Reshaping a minibinder against a bacterial HEPN domain protein

The starting design was a helical minibinder of 67 residues that laid its first and fourth helices against a mostly helical face of its target, a bacterial HEPN domain-containing protein. Nothing was measured experimentally: all structures and binding effects were computed.

Target sequence: MKDYTRKLLDKAMDTIESAGILLDHGKTDAAAGRAYYALFYVAEALLNEKGFQYSKHGDVIGAYGREFSKTKLLDQRFHRWLISGFDTRQMGDYLVDTNIEAALVSSMILQAREFLEAAREYLNKQATSQ

Starting binder: QLSADQVARKAKLELMDKNGEDVSFEEYKKVLRELAKGSPEASKIVEEVIAKATDVYEAFELLMRSV

Predicted starting complex, target first:
């Protein structure tokens, strides 16, 4: 595993924890942003192991779909979660009076944990199979 | 009339049907064209994407890069 990939996965875990703390303190919009970034860091980590790096969020999400969802190397639900998380974050950024539900953010945090676990398992399996 | 950015944003919401399954490439192309209807700039981008892409994932990736 490349050093930057490991840093991205560690950052994803830290970001998940931060999202949980923010949600527990009623900071629902901020927590949604962190939950999305956790999903995003996991996708960047997986792409980095394939030698792909991008500066724009849309490029990461598109390339993730191509490399992991289209190929079925990982469950297609992770691509859906990445897309919906990005959309939820943009709503929170653009709307002064947002109605992001705490239950939705709680599910996003669980999704980020599940995606992180699947990514660690996938990358560990790749290392032992080579 | 939607801008190119608004077409890209709505297009990401149309990648999957109500059951969370991938839509067909033919269905996705119809959705992209309808979203871009009335905007020459958005229609140009959509038609360039459709001409290059061979499936929904490639079309989505190209669209996200175009905006």
């Amino acid at each position: 595993m490349k050093d930057y990939t490991r840093k991205l996965l560690d950052k994803a875990m830290d970001t998940i924890e931060s999202a949980g703390i923010l949600l527990d303190h009623g900071k629902t919009d901020a927590a949604a942003g962190r939950a999305y970034y956790a999903l995003f860091y996991v996708a960047e980590a997986l792409l980095n192991e394939k030698g792909f790096q991008y500066s724009k969020h849309g490029d990461v999400i598109g390339a993730y779909g191509r490399e992991f969802s289209k190929t079925k190397l990982l469950d297609q639900r992770f691509h859906r979660w990445l897309i919906s998380g990005f959309d939820t974050r943009q709503m929170g950024d653009y709307l002064v009076d947002t109605n992001i539900e705490a239950a939705l953010v709680s599910s996003m945090i669980l999704q980020a944990r599940e995606f992180l676990e699947a990514a660690r398992e996938y990358l560990n399996k790749q290392a032992t199979s080579q | 009339q939607l801008s190119a950015d608004q077409v890209a944003r709505k297009a990401k919401l149309e990648l999957m049907d109500k059951n969370g399954e991938d839509v067909s490439f033919e269905e996705y192309k119809k959705v992209l064209r309808e979203l871009a209807k009335g905007s020459p700039e958005a229609s140009k981008i959509v038609e360039e994407v459709i001409a290059k892409a061979t499936d929904v994932y490639e079309a989505f990736e190209l669209l996200m890069r175009s905006v």

Binder helix 1 covered target Arg80, Ile83, Phe86 and Asp87. Helix 4 lay across target Gly58, Gly62 and Gly65, whose lack of side chains left room for a close approach. Each substitution was made in the best binder so far, called the working design, and only improvements were carried forward.

Design 1. Arg9Lys changed a helix 1 residue that formed a salt bridge with target Asp87. Its predicted effect on binding, judged against the starting design, was neutral. Lysine preserved the charge, but the pose was too uncertain to tell whether the bridge survived.

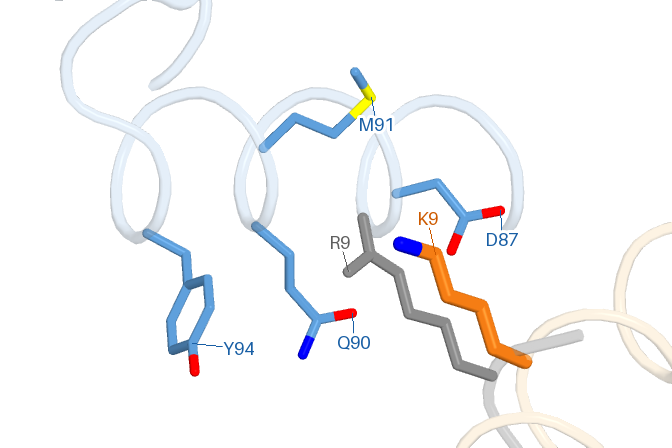
Arg9Lys near target Asp87, Gln90, Met91 and Tyr94, with the old side chain gray, the new one orange and target residues blue. Throughout, dashed lines are the polar contacts of just the one model drawn; the description keeps to bonds found in a majority of the models.

Design 2. Arg65Lys altered a residue just past helix 4, close to the like charge of target Arg66. Applied to the working design, it was computed to be binding-neutral. The lysine paired with target Asp59, though exposed salt bridges often gain little over hydration.

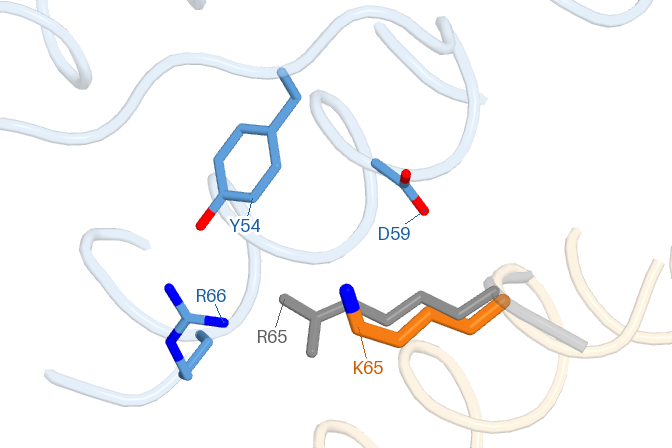
Arg65Lys beside target Tyr54, Asp59 and Arg66.

Design 3. Asp22Leu replaced a loop residue hydrogen-bonded to target Gln76. As far as predicted binding went, it was neutral. No reliable pose emerged, but the aspartate seemed dispensable at this stage.

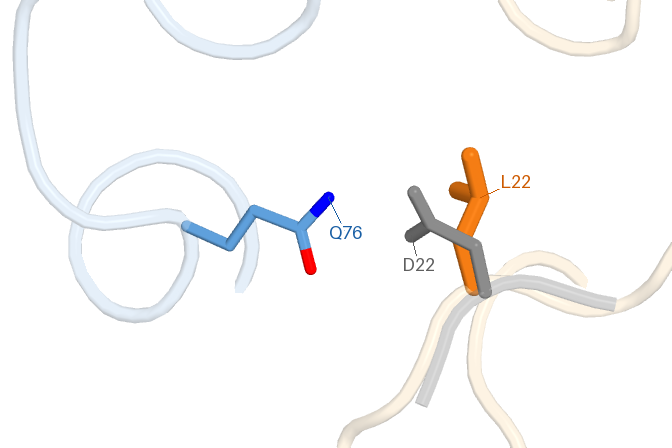
Asp22Leu beside target Gln76.

Design 4. Arg9Ser removed the charge facing target Asp87. When introduced into the binder, it had no appreciable effect on modelled binding. The placement was uncertain, yet the result suggested that this bridge contributed little.

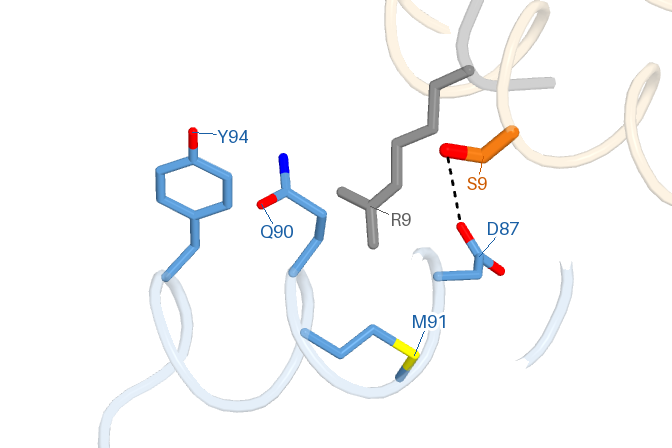
Arg9Ser near target Asp87, Gln90, Met91 and Tyr94.

Design 5. Met16Phe changed a helix 1 residue resting on target Arg80. Predicted affinity increased, and the substitution entered the working design. The ring touched target His79 and Ile83 as well as Arg80, probably burying more surface with a less flexible side chain.

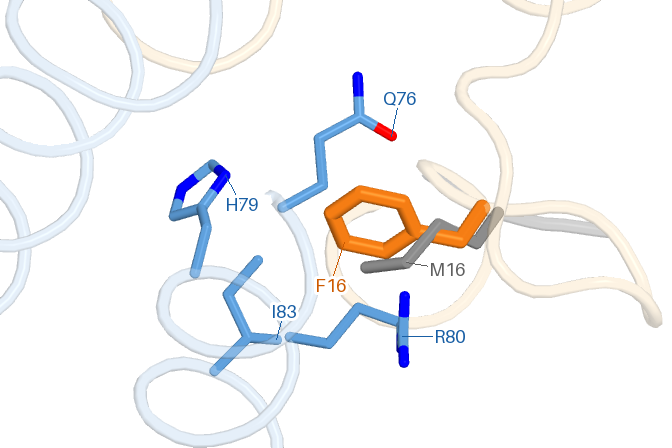
Met16Phe among target Gln76, His79, Arg80 and Ile83.

Design 6. Tyr57Gln replaced a helix 4 ring that lay against target Gly65, Ser69, Lys70 and His79 and hydrogen-bonded to Gln76. The predicted effect was a large reduction in binding. The variant could not be placed with confidence; presumably glutamine could not supply the ring's broad packing surface.

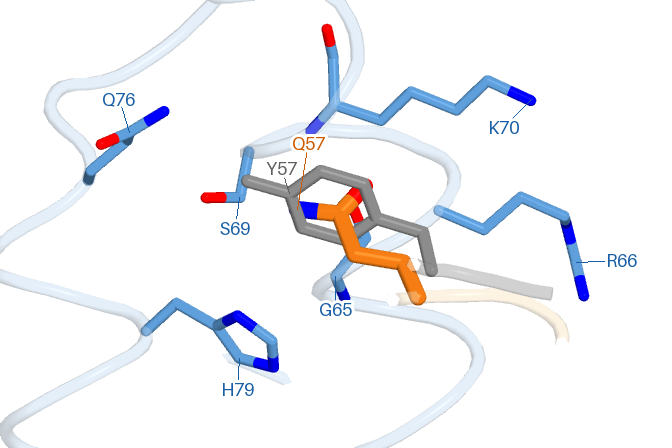
Tyr57Gln, overlaid on the earlier pose, near target Gly65, Ser69, Lys70, Gln76 and His79.

Design 7. Arg65Tyr put a ring where arginine now only grazed target Asp59. Applied to the working design, it disfavored predicted binding. Without a dependable pose, the contacts offered no explanation.

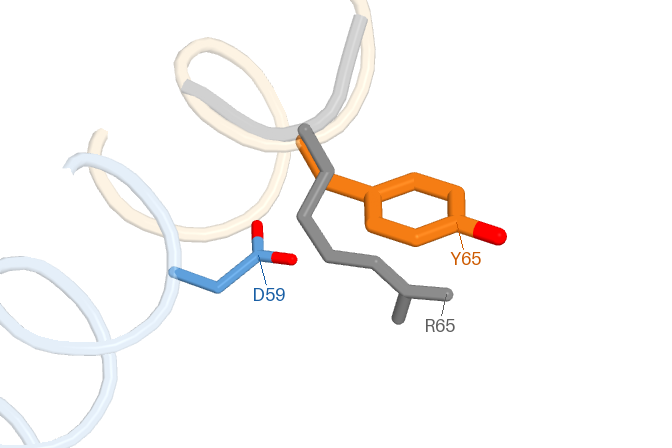
Arg65Tyr beside target Asp59.

Design 8. Asp55Gln neutralized a loop residue paired with target Lys70. For modelled binding, it was strongly detrimental. The new geometry was unclear, but losing the salt bridge, or aspartate's ability to organize the approach to helix 4, could have been responsible.

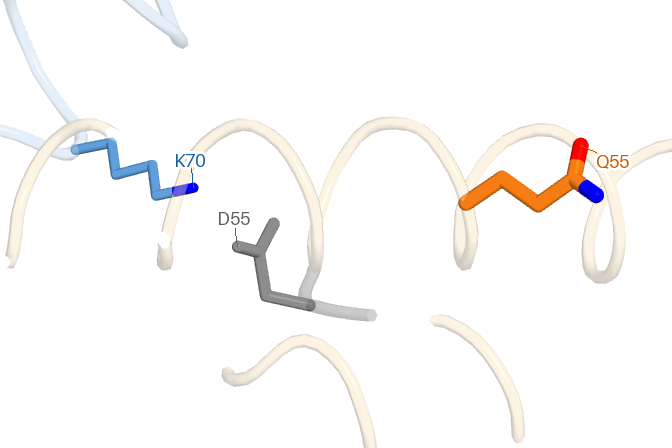
Asp55Gln, overlaid on the earlier pose, beside target Lys70.

Design 9. Arg9Tyr and Glu61Gln came together. The arginine had bridged to target Asp87 and touched Met91, while the glutamate had lain on target Gly62 and bridged to Arg66. When introduced, the pair greatly impaired predicted binding. No trustworthy pose resulted, and the cost of the new ring could not be separated from that of losing both charges.

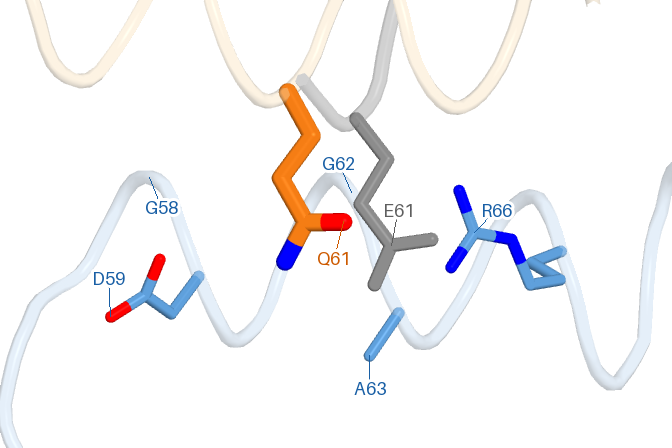
Glu61Gln near target Gly58, Asp59, Gly62, Ala63 and Arg66.

Design 10. Arg9Asn shortened the side chain that reached target Asp87 and Met91. Computed affinity was maintained, so the working design kept its arginine. Asparagine hydrogen-bonded to target Gln90, and its tolerance again suggested that the salt bridge was optional here.

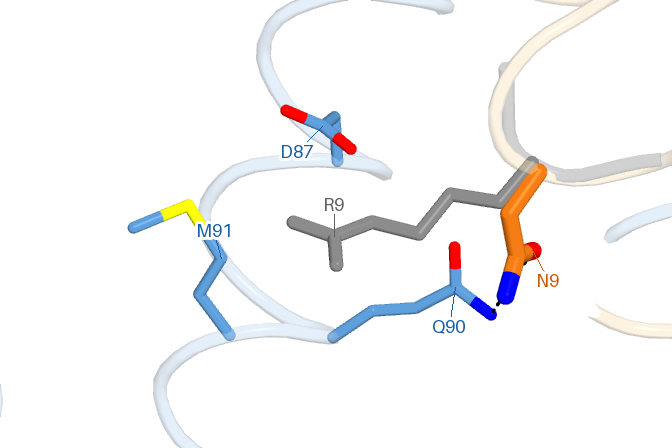
Arg9Asn near target Asp87, Gln90 and Met91.

Design 11. Arg65Ser and Ser66Gly altered the binder's tail, where the arginine brushed target Asp59 and the serine had no lasting contact. The predicted effect was an improvement, and both were carried forward. Binder Ser65 still only brushed target Asp59, but the backbone of binder Gly66 hydrogen-bonded to it, and binder Val67 reached target Phe86. A smaller, more flexible tail may have settled closer, although neither substitution could be credited alone.

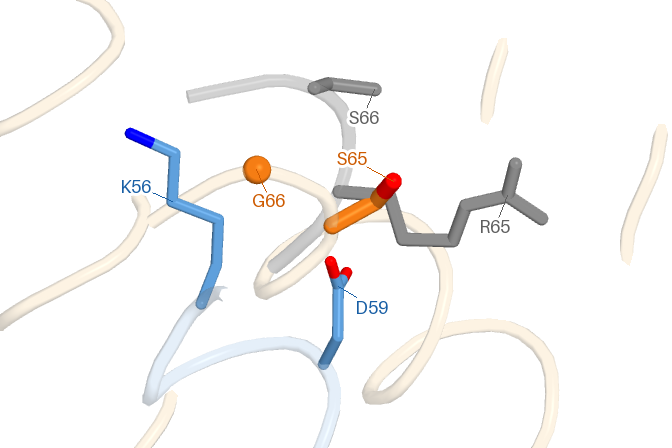
Arg65Ser and Ser66Gly near target Lys56 and Asp59.

Design 12. Ile50Leu changed a helix 3 residue with no persistent target contact. Applied to the working design, it was predicted to be binding-neutral. Leucine likewise stayed off the interface, which probably explained the indifference.

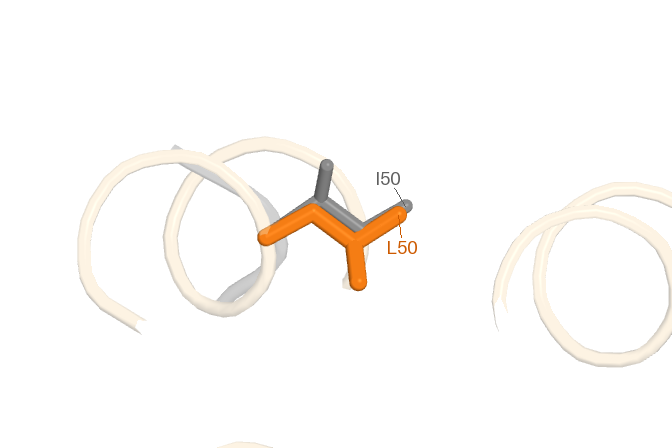
Ile50Leu, with no target residue near enough to draw.

Design 13. Lys12Tyr replaced a helix 1 residue that lay against target Ile83 and Phe86 and formed a salt bridge with Asp87. As far as predicted binding went, it was highly beneficial, and it joined the working design. Tyrosine itself touched only target Ile83, but its neighbors rearranged. Binder Arg9 gained target Ile83 and Phe86, and binder Leu13 traded target Asp87 for Arg80. Meanwhile, binder Phe16 left target His79, and binder Gly20 lost a backbone hydrogen bond to target Arg80. The benefit plausibly came from reseating the whole helix.

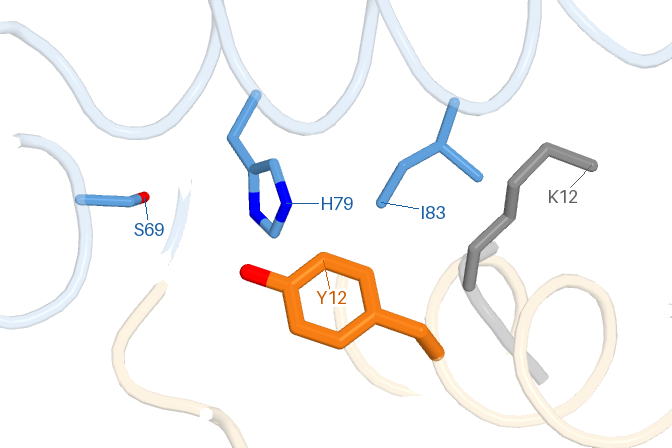
Lys12Tyr near target Ser69, His79 and Ile83, with the old binder overlaid on the new pose.

Design 14. Leu13Met and Phe60Tyr changed both contact helices. The leucine had touched target Arg80, Ile83 and Ser84, and the phenylalanine target Ile61, Gly62, His79 and Ile83. Predicted affinity decreased sharply. Methionine lost target Ser84, while tyrosine kept the old ring's partners, and target Gln76 exchanged its hydrogen bonds with binder Asp22 for one with binder Tyr12. Burying a hydroxyl may have been costly, but the methionine could also have been responsible.

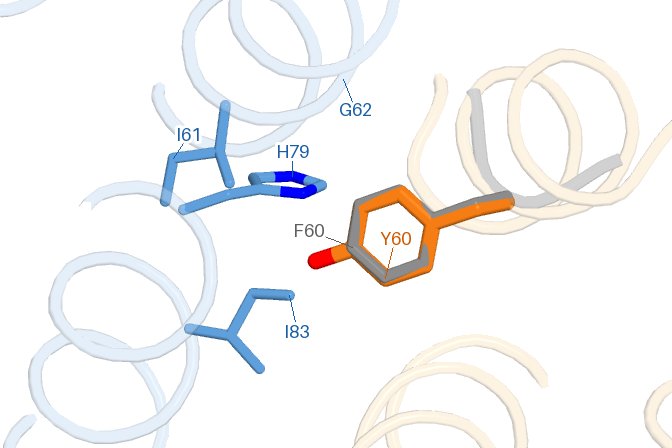
Phe60Tyr among target Ile61, Gly62, His79 and Ile83.

Design 15. Met64Tyr enlarged a helix 4 residue seated on target Gly58 and Ile61. Its computed effect on binding was a reduction. The ring kept those partners and added target Phe86, but binder Arg9 lost that same residue, and binder Asp22 lost its bridge to target Lys72. The extra bulk may have disturbed the fit elsewhere.

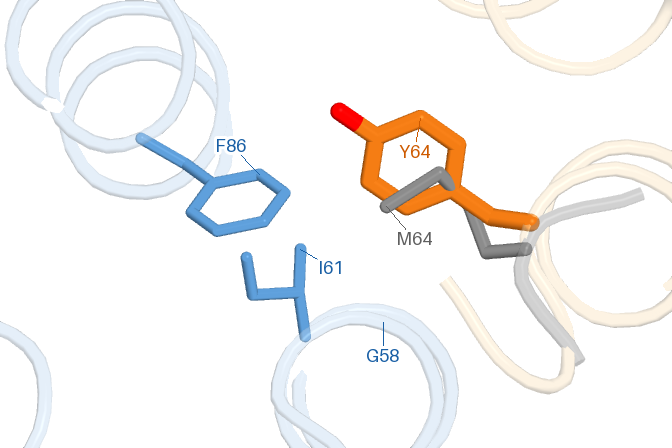
Met64Tyr beside target Gly58, Ile61 and Phe86.

Design 16. Tyr57Leu and Glu61Val replaced the ring spanning target Gly65, Ser69, Lys70, Gln76 and His79 and the acid meeting target Gly62 and Arg66. Applied together, they disfavored modelled binding. Leucine touched target Gly65, Arg66 and Lys70 but offered no hydrogen bond to Gln76, and valine only skimmed target Gly58, Asp59 and Gly62. The shorter side chains probably covered this surface less well, though neither was tested alone.

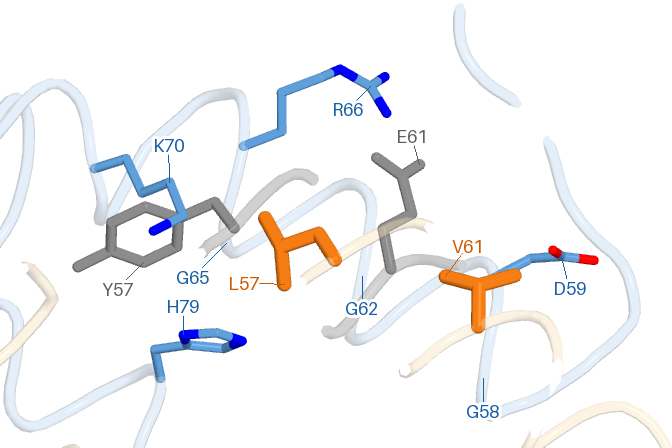
Tyr57Leu and Glu61Val near target Gly62, Gly65, Arg66, Lys70 and His79.

Design 17. Glu61Phe removed the same acid from target Gly62 and Arg66. When introduced alone, it left predicted binding about the same and was not kept. The ring lay on target Asp59, Gly62 and Ala63, so new packing may have offset the lost salt bridge.

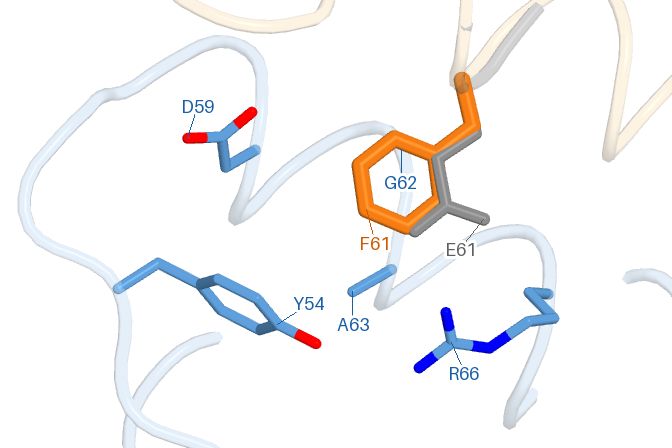
Glu61Phe near target Tyr54, Asp59, Gly62, Ala63 and Arg66.

Design 18. Asp17Val and Glu21Leu replaced a helix 1 acid paired with target Arg80 and a loop acid touching target Gln76. Expected affinity decreased relative to the working design. Leucine still met target Gln76, but valine found no steady partner, and binder Asp22 lost its hydrogen bonds to that glutamine. Polar contacts were apparently given up without compensating burial, though each substitution's share was unknown.

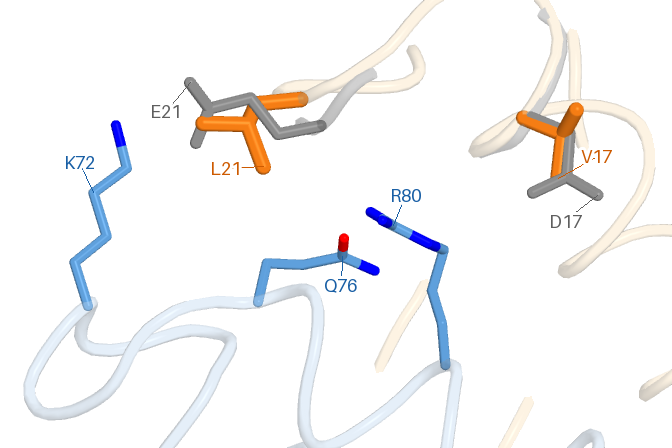
Asp17Val and Glu21Leu near target Lys72, Gln76 and Arg80.

Design 19. Arg9Phe replaced an arginine that now lay on target Ile83 and Phe86 while bridging to Asp87. For predicted binding, it was severely detrimental. The ring touched the same residues but could not pair with the aspartate. Because lysine, serine and asparagine had been tolerated earlier, either a bulky ring suited this spot poorly or arginine had become more important after Lys12Tyr.

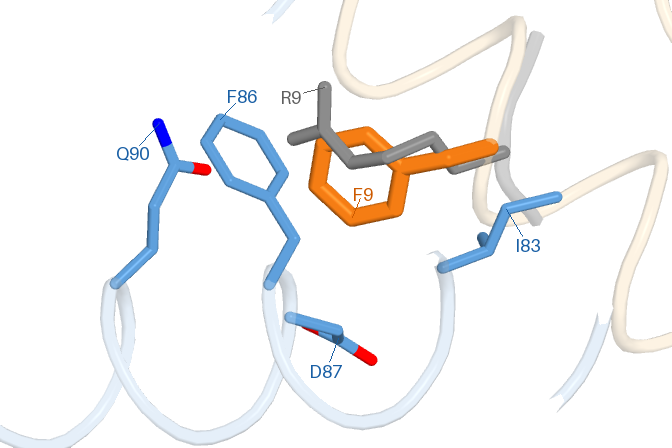
Arg9Phe among target Ile83, Phe86, Asp87 and Gln90.

The best binder overall was design 13, carrying Lys12Tyr, Met16Phe, Arg65Ser and Ser66Gly. It was predicted to bind far better than the start, and its interface was modelled with confidence.

Final binder: QLSADQVARKAYLELFDKNGEDVSFEEYKKVLRELAKGSPEASKIVEEVIAKATDVYEAFELLMSGV

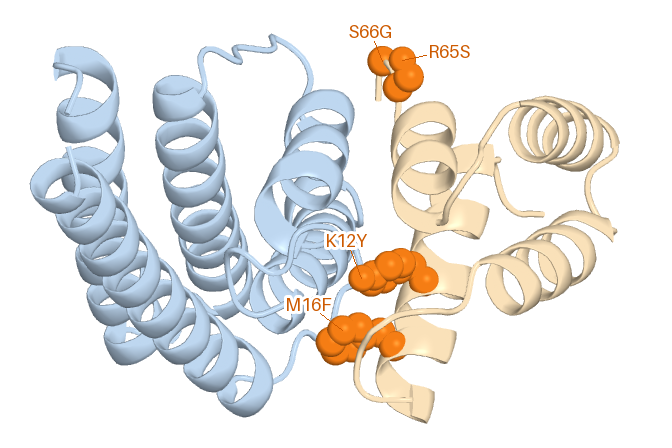
The final complex, with the target pale blue, the binder pale orange and side chains that differ from the start as orange spheres.

On binder helix 1, the predictions favored aromatic residues at positions 12 and 16, which together with Leu13 covered the target surface around Arg80 and Ile83. On helix 4 they favored keeping Tyr57, Phe60 and Met64 over the target's glycine-rich stretch, followed by a small, flexible Ser65 and Gly66.

Around this core, they favored binder acids facing target bases, most clearly Asp55 opposite target Lys70 and less certainly Asp17 opposite target Arg80. Binder position 61 accepted glutamate or phenylalanine, and position 9 was safest polar, with arginine retained. The predictions argued against rings at binder positions 9, 64 and 65, against removing the Tyr57 ring or the Asp55 charge, and against combining Leu13Met with Phe60Tyr.